# Substitutions in a minibinder against ferredoxin

The target is ferredoxin from Actinomycetes: MATYRAADIDVDTTMCQGLGYCERVAGGIFHVDEDSGLAVAPASVDGQEATDAAIAAEELCPTRAISLRLHQTTTD

The starting minibinder is: SARRITKRVLQLFVKIAADLAKEQGKEKEVDDIKRKVDNVNDDDDAKRDLMDELRVLMRKLGDPNFDKVVYLYNN

Computed backbone of the complex, before any changes:
């Protein structure tokens, strides 16, 4: 079973409506920028905890504005 | 095309509601919906009903955006 230890993050600013639930579930990674009103995230995160939080944010985003490219370590 | 309401999505929004309720000293108000969501079966109507119940709770907790969330999941 694969596990994920890192993710590349893309926020599609044409789809994001700034509702802020990504910030509520993963506030160490996502925040709603006061000037733009849109979600901002780093280009990538490292570590299982951060990756799991980013996955949660992608899963709950109602406009599907968040996309991840997940990086797994080989598991046996 | 509407997003599908899954048990996982419901659980994530319940967690957000629980955090908001805790900020207001209203933790008990989330107990019932959390139990219902954790036990929901694979029935789209049941999941939609729970999303509507969550809508009522989030409004009571003062979240101004959750009506739009429900709209987006239905459309």
């Amino acid at each position: 079973m694969a596990t994920y230890r890192a993710a590349d993050i893309d926020v599609d600013t044409t789809m994001c409506q700034g509702l802020g639930y990504c910030e509520r579930v993963a506030g160490g990674i996502f925040h709603v920028d006061e000037d733009s009103g849109l979600a901002v995230a780093p280009a990538s995160v490292d570590g299982q905890e951060a990756t799991d939080a980013a996955i949660a944010a992608e899963e709950l985003c109602p406009t599907r504005a968040i996309s991840l490219r997940l990086h797994q370590t080989t598991t046996d | 095309s509407a997003r599908r309401i899954t048990k996982r999505v419901l659980q994530l929004f319940v967690k957000i509601a629980a955090d908001l309720a805790k900020e207001q000293g209203k933790e008990k108000e989330v107990d019932d919906i959390k139990r219902k969501v954790d036990n929901v079966n694979d029935d789209d109507d049941a999941k939609r009903d729970l999303m509507d119940e969550l809508r009522v709770l989030m409004r009571k907790l003062g979240d101004p955006n959750f009506d739009k969330v429900v709209y987006l999941y239905n459309n």

Structures and outcomes alike are computed, not measured, with each effect resting on how a structure prediction model rates the interface.

## 1. N65V

Is there any predicted binding penalty from N65V?

Yes, a large one. Asn65, in the binder's fourth helix, hydrogen-bonds to the backbone of target Leu19 and rests against both Leu19 and Tyr21. Valine's side chain cannot make that bond, and its branched shape is a poor fit for many helical sites. Either could matter, but the model cannot place this variant reliably, so its contacts are unknown. Asn65 stays.

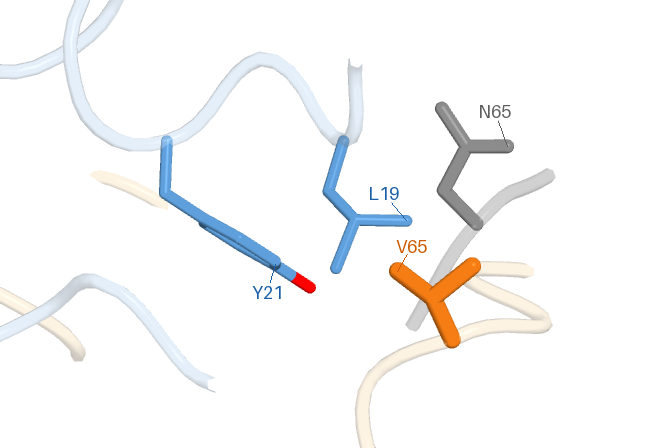
N65V beside target Leu19 and Tyr21, with the old side chain in gray, the new one in orange and target residues in blue. The close-ups each come from a single predicted structure, whose polar contacts are dashed; some don't hold up in repeat predictions, and the text doesn't count them.

## 2. Y73R

What's the likely effect of Y73R?

Likely a loss in binding. Binder Tyr73, in helix 4, lies against target Pro62 and hydrogen-bonds to the Leu60 backbone. Arginine keeps both interactions and also bonds to the backbone of target Glu59, while binder Lys68 trades its hydrogen bond to target Gln17 for contact with Leu19. An aromatic ring may cover proline better than a flexible, charged chain does. The substitution is dropped.

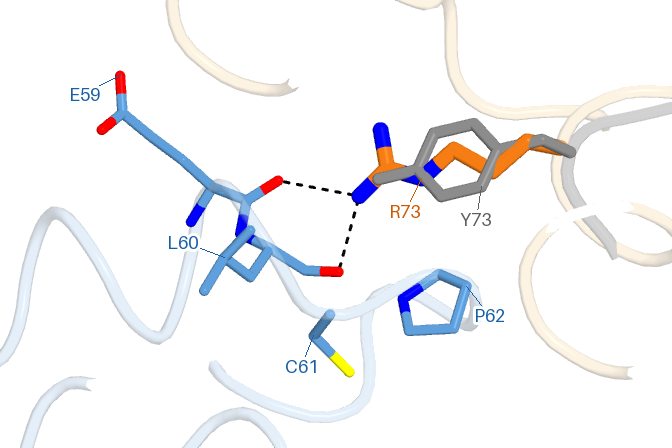
Y73R with target Glu59, Leu60, Cys61 and Pro62.

## 3. V69A

What happens to binding in the V69A variant?

It likely stays put. Val69, in binder helix 4, sits against target Tyr21 and Pro62, whereas alanine only grazes these residues and Leu19. Valine's extra bulk seems to add little here, or alanine's greater liking for helices may offset the lost contact. The working design keeps valine.

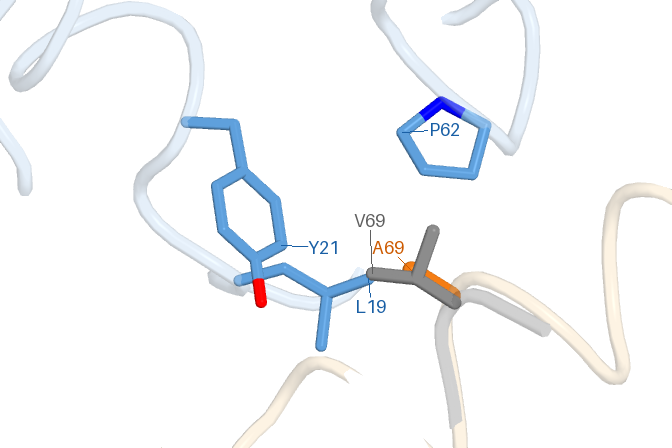
V69A with target Leu19, Tyr21 and Pro62.

## 4. F13M

How does the F13M variant compare with the working design in predicted affinity?

It falls short. Phe13, in binder helix 1, touches both Tyr21 and Leu60 of the target. Methionine keeps Leu60 but loses Tyr21. Both side chains are hydrophobic, so the result suggests that a broad ring is needed to span the two target residues. Phe13 is retained.

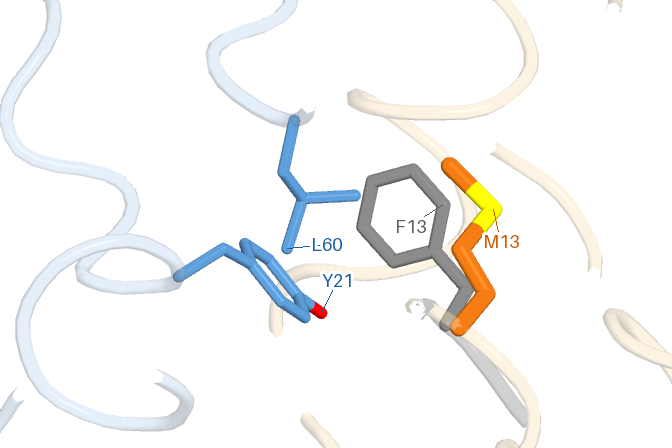
F13M with target Tyr21 and Leu60.

## 5. I16E

Does I16E carry any predicted binding penalty?

Yes, a severe one. Ile16, in binder helix 1, nestles against target Tyr21 and Arg24. Glutamate replaces that packing with a salt bridge to Arg24. Elsewhere, binder Tyr73 loses its bond to target Leu60, while binder Arg3 and Lys68 gain contacts with target Glu58 and Leu19, respectively. Pairing charges apparently cannot make up for removing nonpolar cover from the tyrosine ring and the arginine's stalk. Ile16 stays.

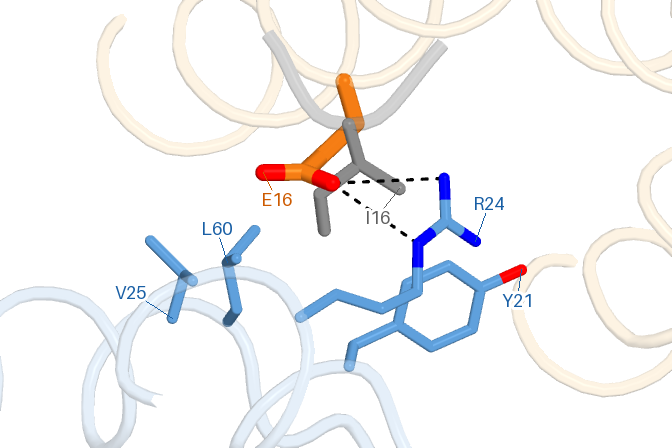
I16E with target Tyr21, Arg24, Val25 and Leu60.

## 6. I16N

What effect should we expect from I16N?

Likely a large loss in binding. Asparagine still touches target Tyr21 and Arg24 and adds a hydrogen bond to Arg24. However, binder Leu12 parts from target Ala56, and binder Tyr73 again loses its bond to the target backbone. With charged and neutral polar replacements both faring badly, position 16 probably needs a hydrophobic side chain. The working design is unchanged.

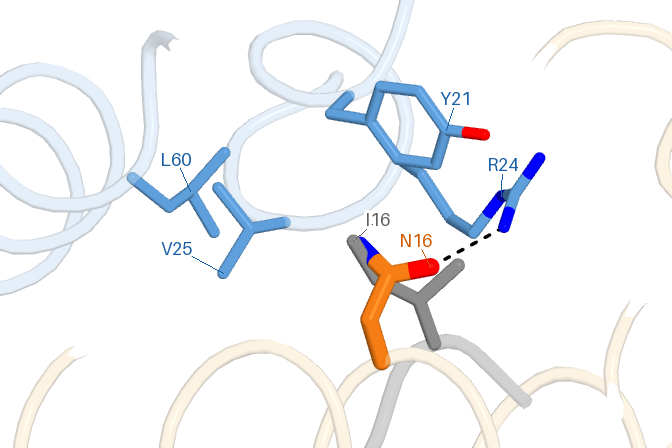
I16N with target Tyr21, Arg24, Val25 and Leu60.

## 7. Y73F

What happens to binding with Y73F?

It likely goes up. Removing the hydroxyl from binder Tyr73 ends its hydrogen bond to the backbone of target Leu60, but the ring remains against Pro62. Together with Y73R, this suggests that the ring is the useful part. A hydroxyl must shed water to enter an interface, and its hydrogen bond may not repay that cost. Y73F joins the working design.

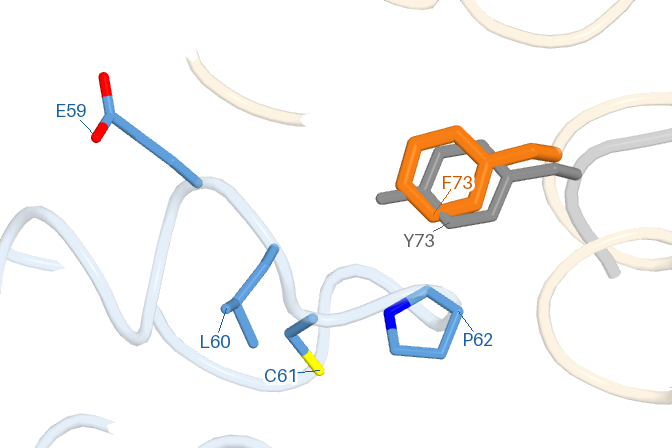
Y73F with target Glu59, Leu60, Cys61 and Pro62.

## 8. L12F

How does the modelled affinity of the L12F variant compare with that of the working design?

It falls far short. Leu12, in binder helix 1, meets Ala56 and Leu60 on a target helix. Phenylalanine keeps these contacts and reaches Glu59 too. Binder Ser1 also gains a hydrogen bond to target Arg64, and binder Asp63 a salt bridge to target Arg24. These contacts do not explain the loss, though the rigid ring may be too bulky for the site. Leu12 remains.

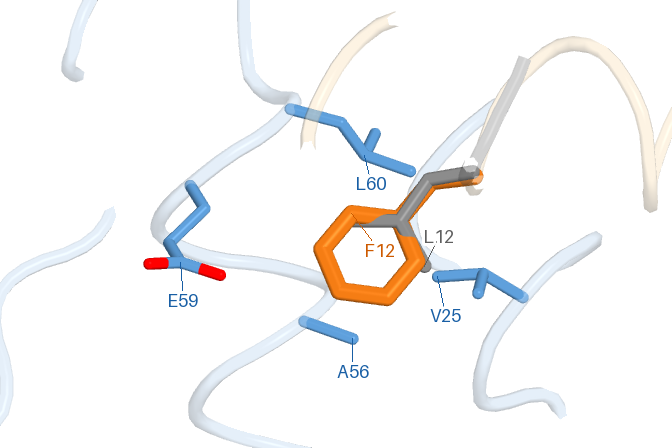
L12F with target Val25, Ala56, Glu59 and Leu60.

## 9. V69A

Is any binding penalty expected from V69A when the binder carries Phe73?

None; it's a predicted bonus. Alanine keeps contact with target Tyr21 and gives up Pro62. Other binder residues gain partners on the target: Arg3 bonds to the Glu58 backbone, Val9 touches Glu59, and Asp63 forms a salt bridge with Arg24. The smaller side chain may let the binder settle differently. This substitution made no real difference alongside Tyr73, so its value appears to depend on its neighbour one helical turn away. V69A is carried forward.

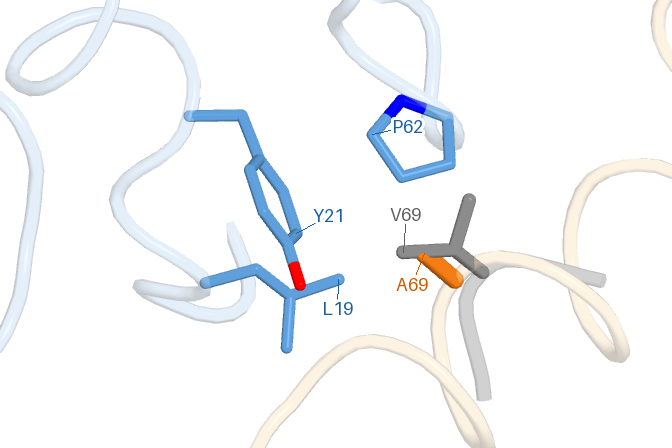
V69A with target Leu19, Tyr21 and Pro62.

## 10. N65L

What's the likely effect of N65L?

Likely a steep drop in binding. Leucine at binder position 65 still touches target Leu19 but loses the hydrogen bond to its backbone and the contact with Tyr21. Binder Val9 also leaves target Glu59, while binder Leu72 picks up target Gln17. Leucine suits helices well, so the likelier shortcoming it shares with valine is the lack of asparagine's hydrogen-bonding amide. Asn65 is kept.

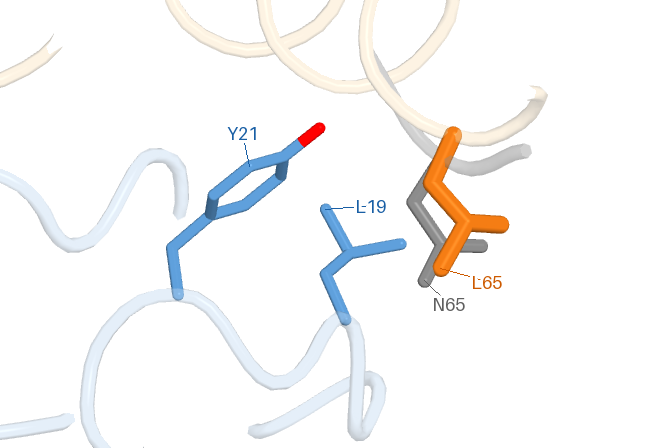
N65L with target Leu19 and Tyr21.

## 11. F13Y

What becomes of binding in the F13Y variant?

It likely holds steady. Tyrosine preserves the ring's contacts with target Tyr21 and Leu60 and adds a hydrogen bond to the Leu60 backbone. Binder Leu72 gains contact with target Gln17, but binder Ala2, Arg3 and Val9 lose their links to target Arg64, Glu58 and Glu59, respectively. The gains and losses may cancel. Either ring appears acceptable, and the working design keeps Phe13.

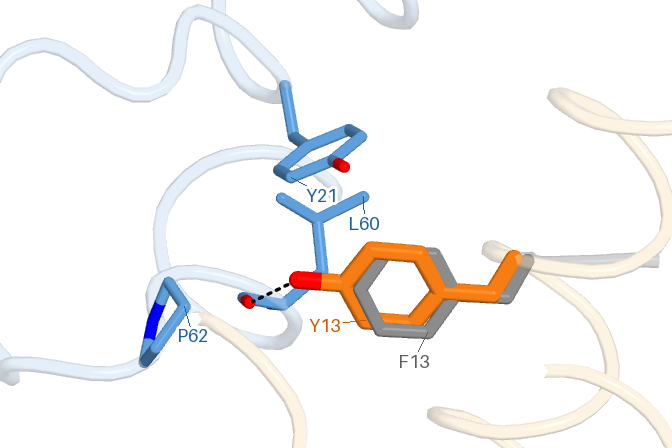
F13Y with target Tyr21, Leu60 and Pro62.

## 12. F13E

How does the F13E variant measure up to the working design in computed affinity?

It falls far below it. The model finds no dependable arrangement for the complex, so there are no new contacts to inspect. Glutamate removes the ring that spans target Tyr21 and Leu60 and would put a charge against a largely nonpolar patch. That probably costs more than methionine, which is at least hydrophobic. The substitution is discarded.

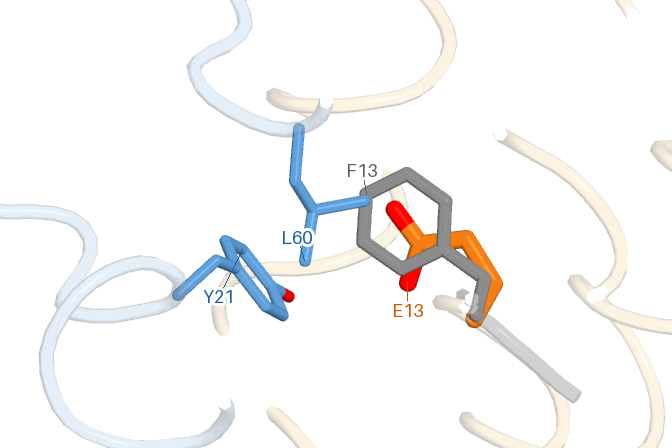
F13E with target Tyr21 and Leu60.

## 13. D63Q

Is there any modelled binding penalty from D63Q?

Yes, a heavy one. Asp63, in a binder loop, touches and hydrogen-bonds to target Tyr21 and forms a salt bridge with Arg24. Glutamine, longer and uncharged, merely brushes Arg24, and binder Asn65 also loses contact with target Tyr21. The short carboxylate seems to secure this part of the interface, although this variant cannot separate length from charge. Asp63 stays.

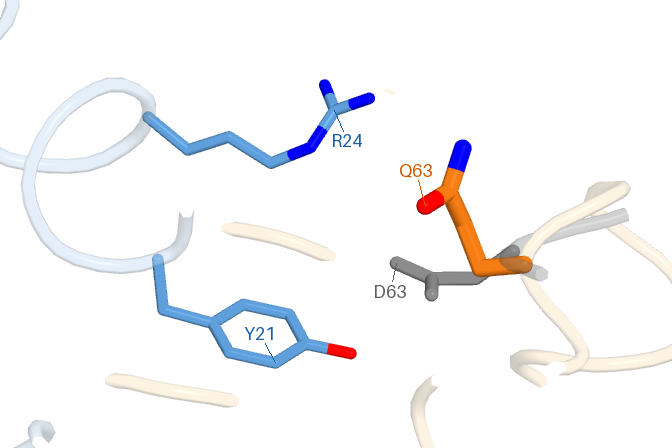
D63Q with target Tyr21 and Arg24.

## 14. L12Y

What is the probable effect of L12Y?

Likely a loss in binding. Tyrosine keeps leucine's contacts with target Ala56 and Leu60 and, like phenylalanine, extends to Glu59. It also hydrogen-bonds to that glutamate, which may be why the setback is milder than with L12F. Both rings fare worse than leucine, suggesting that shape matters more here than added contact. Leu12 is retained.

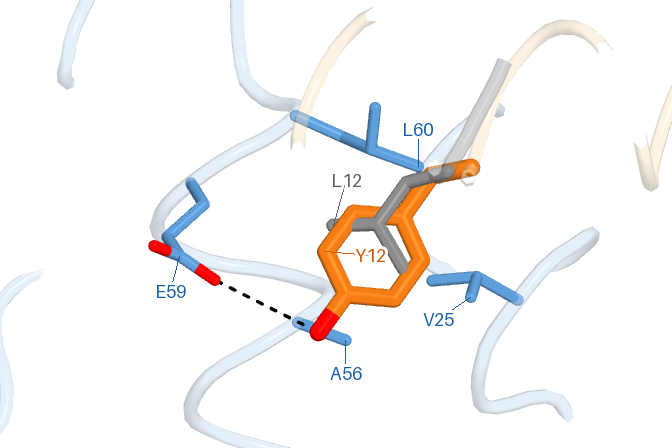
L12Y with target Val25, Ala56, Glu59 and Leu60.

## 15. R3K

What happens to binding in the R3K variant?

It likely rises. Arg3, in the binder's N-terminal loop, hydrogen-bonds to the backbones of target Glu58, Glu59 and Cys61. It also leans on target Pro62 and Arg64, bringing like charges close together. Lysine keeps the backbone bonds and the Arg64 contact, leaves Pro62, and no longer holds its charge so near that of Arg64. Reduced repulsion is a plausible explanation. R3K enters the working design.

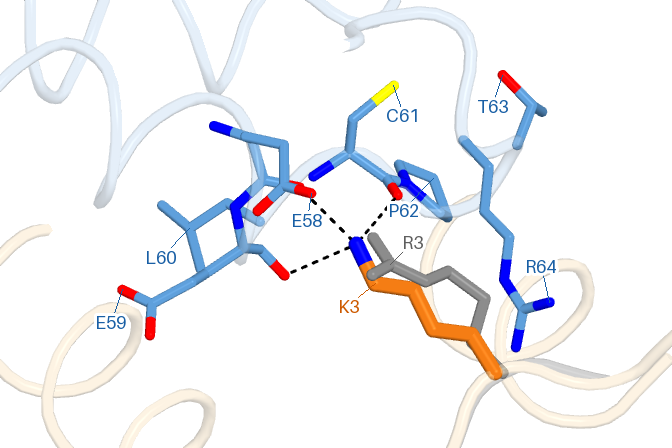
R3K with the target stretch from Glu58 to Arg64.

## 16. R55E

How does the R55E variant compare with the working design in expected affinity?

It matches it closely. Position 55 lies in binder helix 3, where neither arginine nor glutamate makes lasting contact with the target. Its position outside the interface probably explains why even a charge reversal has so little effect. Arg55 is kept.

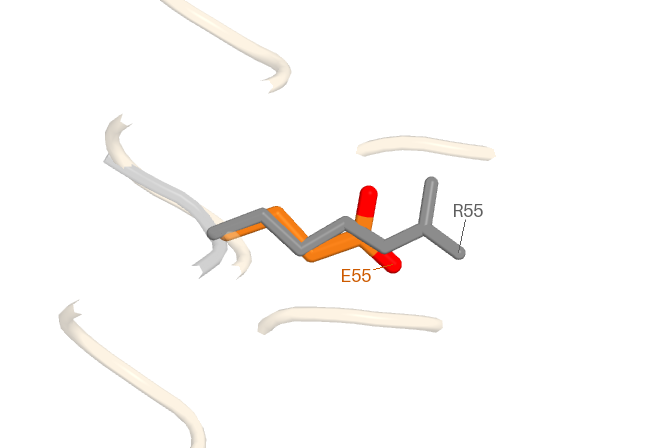
R55E, with no target residue near enough to be drawn.

## The resulting design

The best design overall carries R3K/V69A/Y73F. It is predicted to bind far better than the starting design, and its interface is modelled with confidence.

Its sequence is: SAKRITKRVLQLFVKIAADLAKEQGKEKEVDDIKRKVDNVNDDDDAKRDLMDELRVLMRKLGDPNFDKAVYLFNN

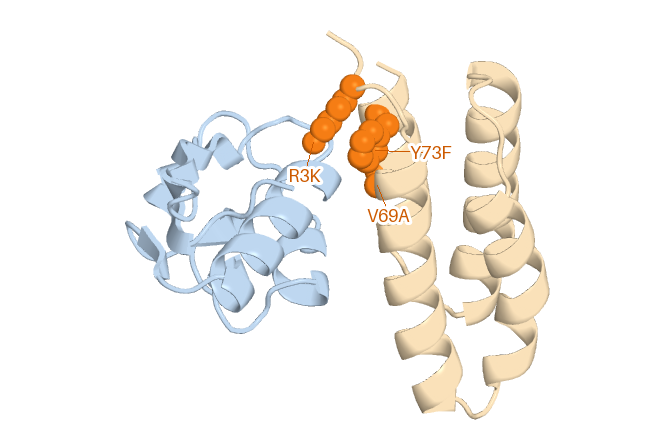
The whole final complex, with the target in pale blue, the binder in pale orange and the R3K/V69A/Y73F side chains as orange spheres.

## What this target wants from a binder

The predictions favor well-fitted nonpolar cover over target Tyr21, Leu60 and Pro62. On binder helix 1, that means leucine at 12, an aromatic ring at 13 and a hydrophobic residue such as isoleucine at 16. On helix 4, it means phenylalanine at 73 and, alongside it, a small alanine at 69.

The favored polar contacts are specific. Binder Asp63 engages target Tyr21 and Arg24, binder Asn65 bonds to the backbone of target Leu19, and binder Lys3 meets the target backbone at Glu58, Glu59 and Cys61.

The predictions argue against aromatic rings at binder position 12, methionine or glutamate at 13, polar residues at 16, glutamine at 63, aliphatic residues at 65 and arginine at 73. They also prefer lysine to arginine at 3, beside target Arg64. An added hydrogen bond or salt bridge does not by itself improve predicted binding, especially when it replaces good nonpolar contact.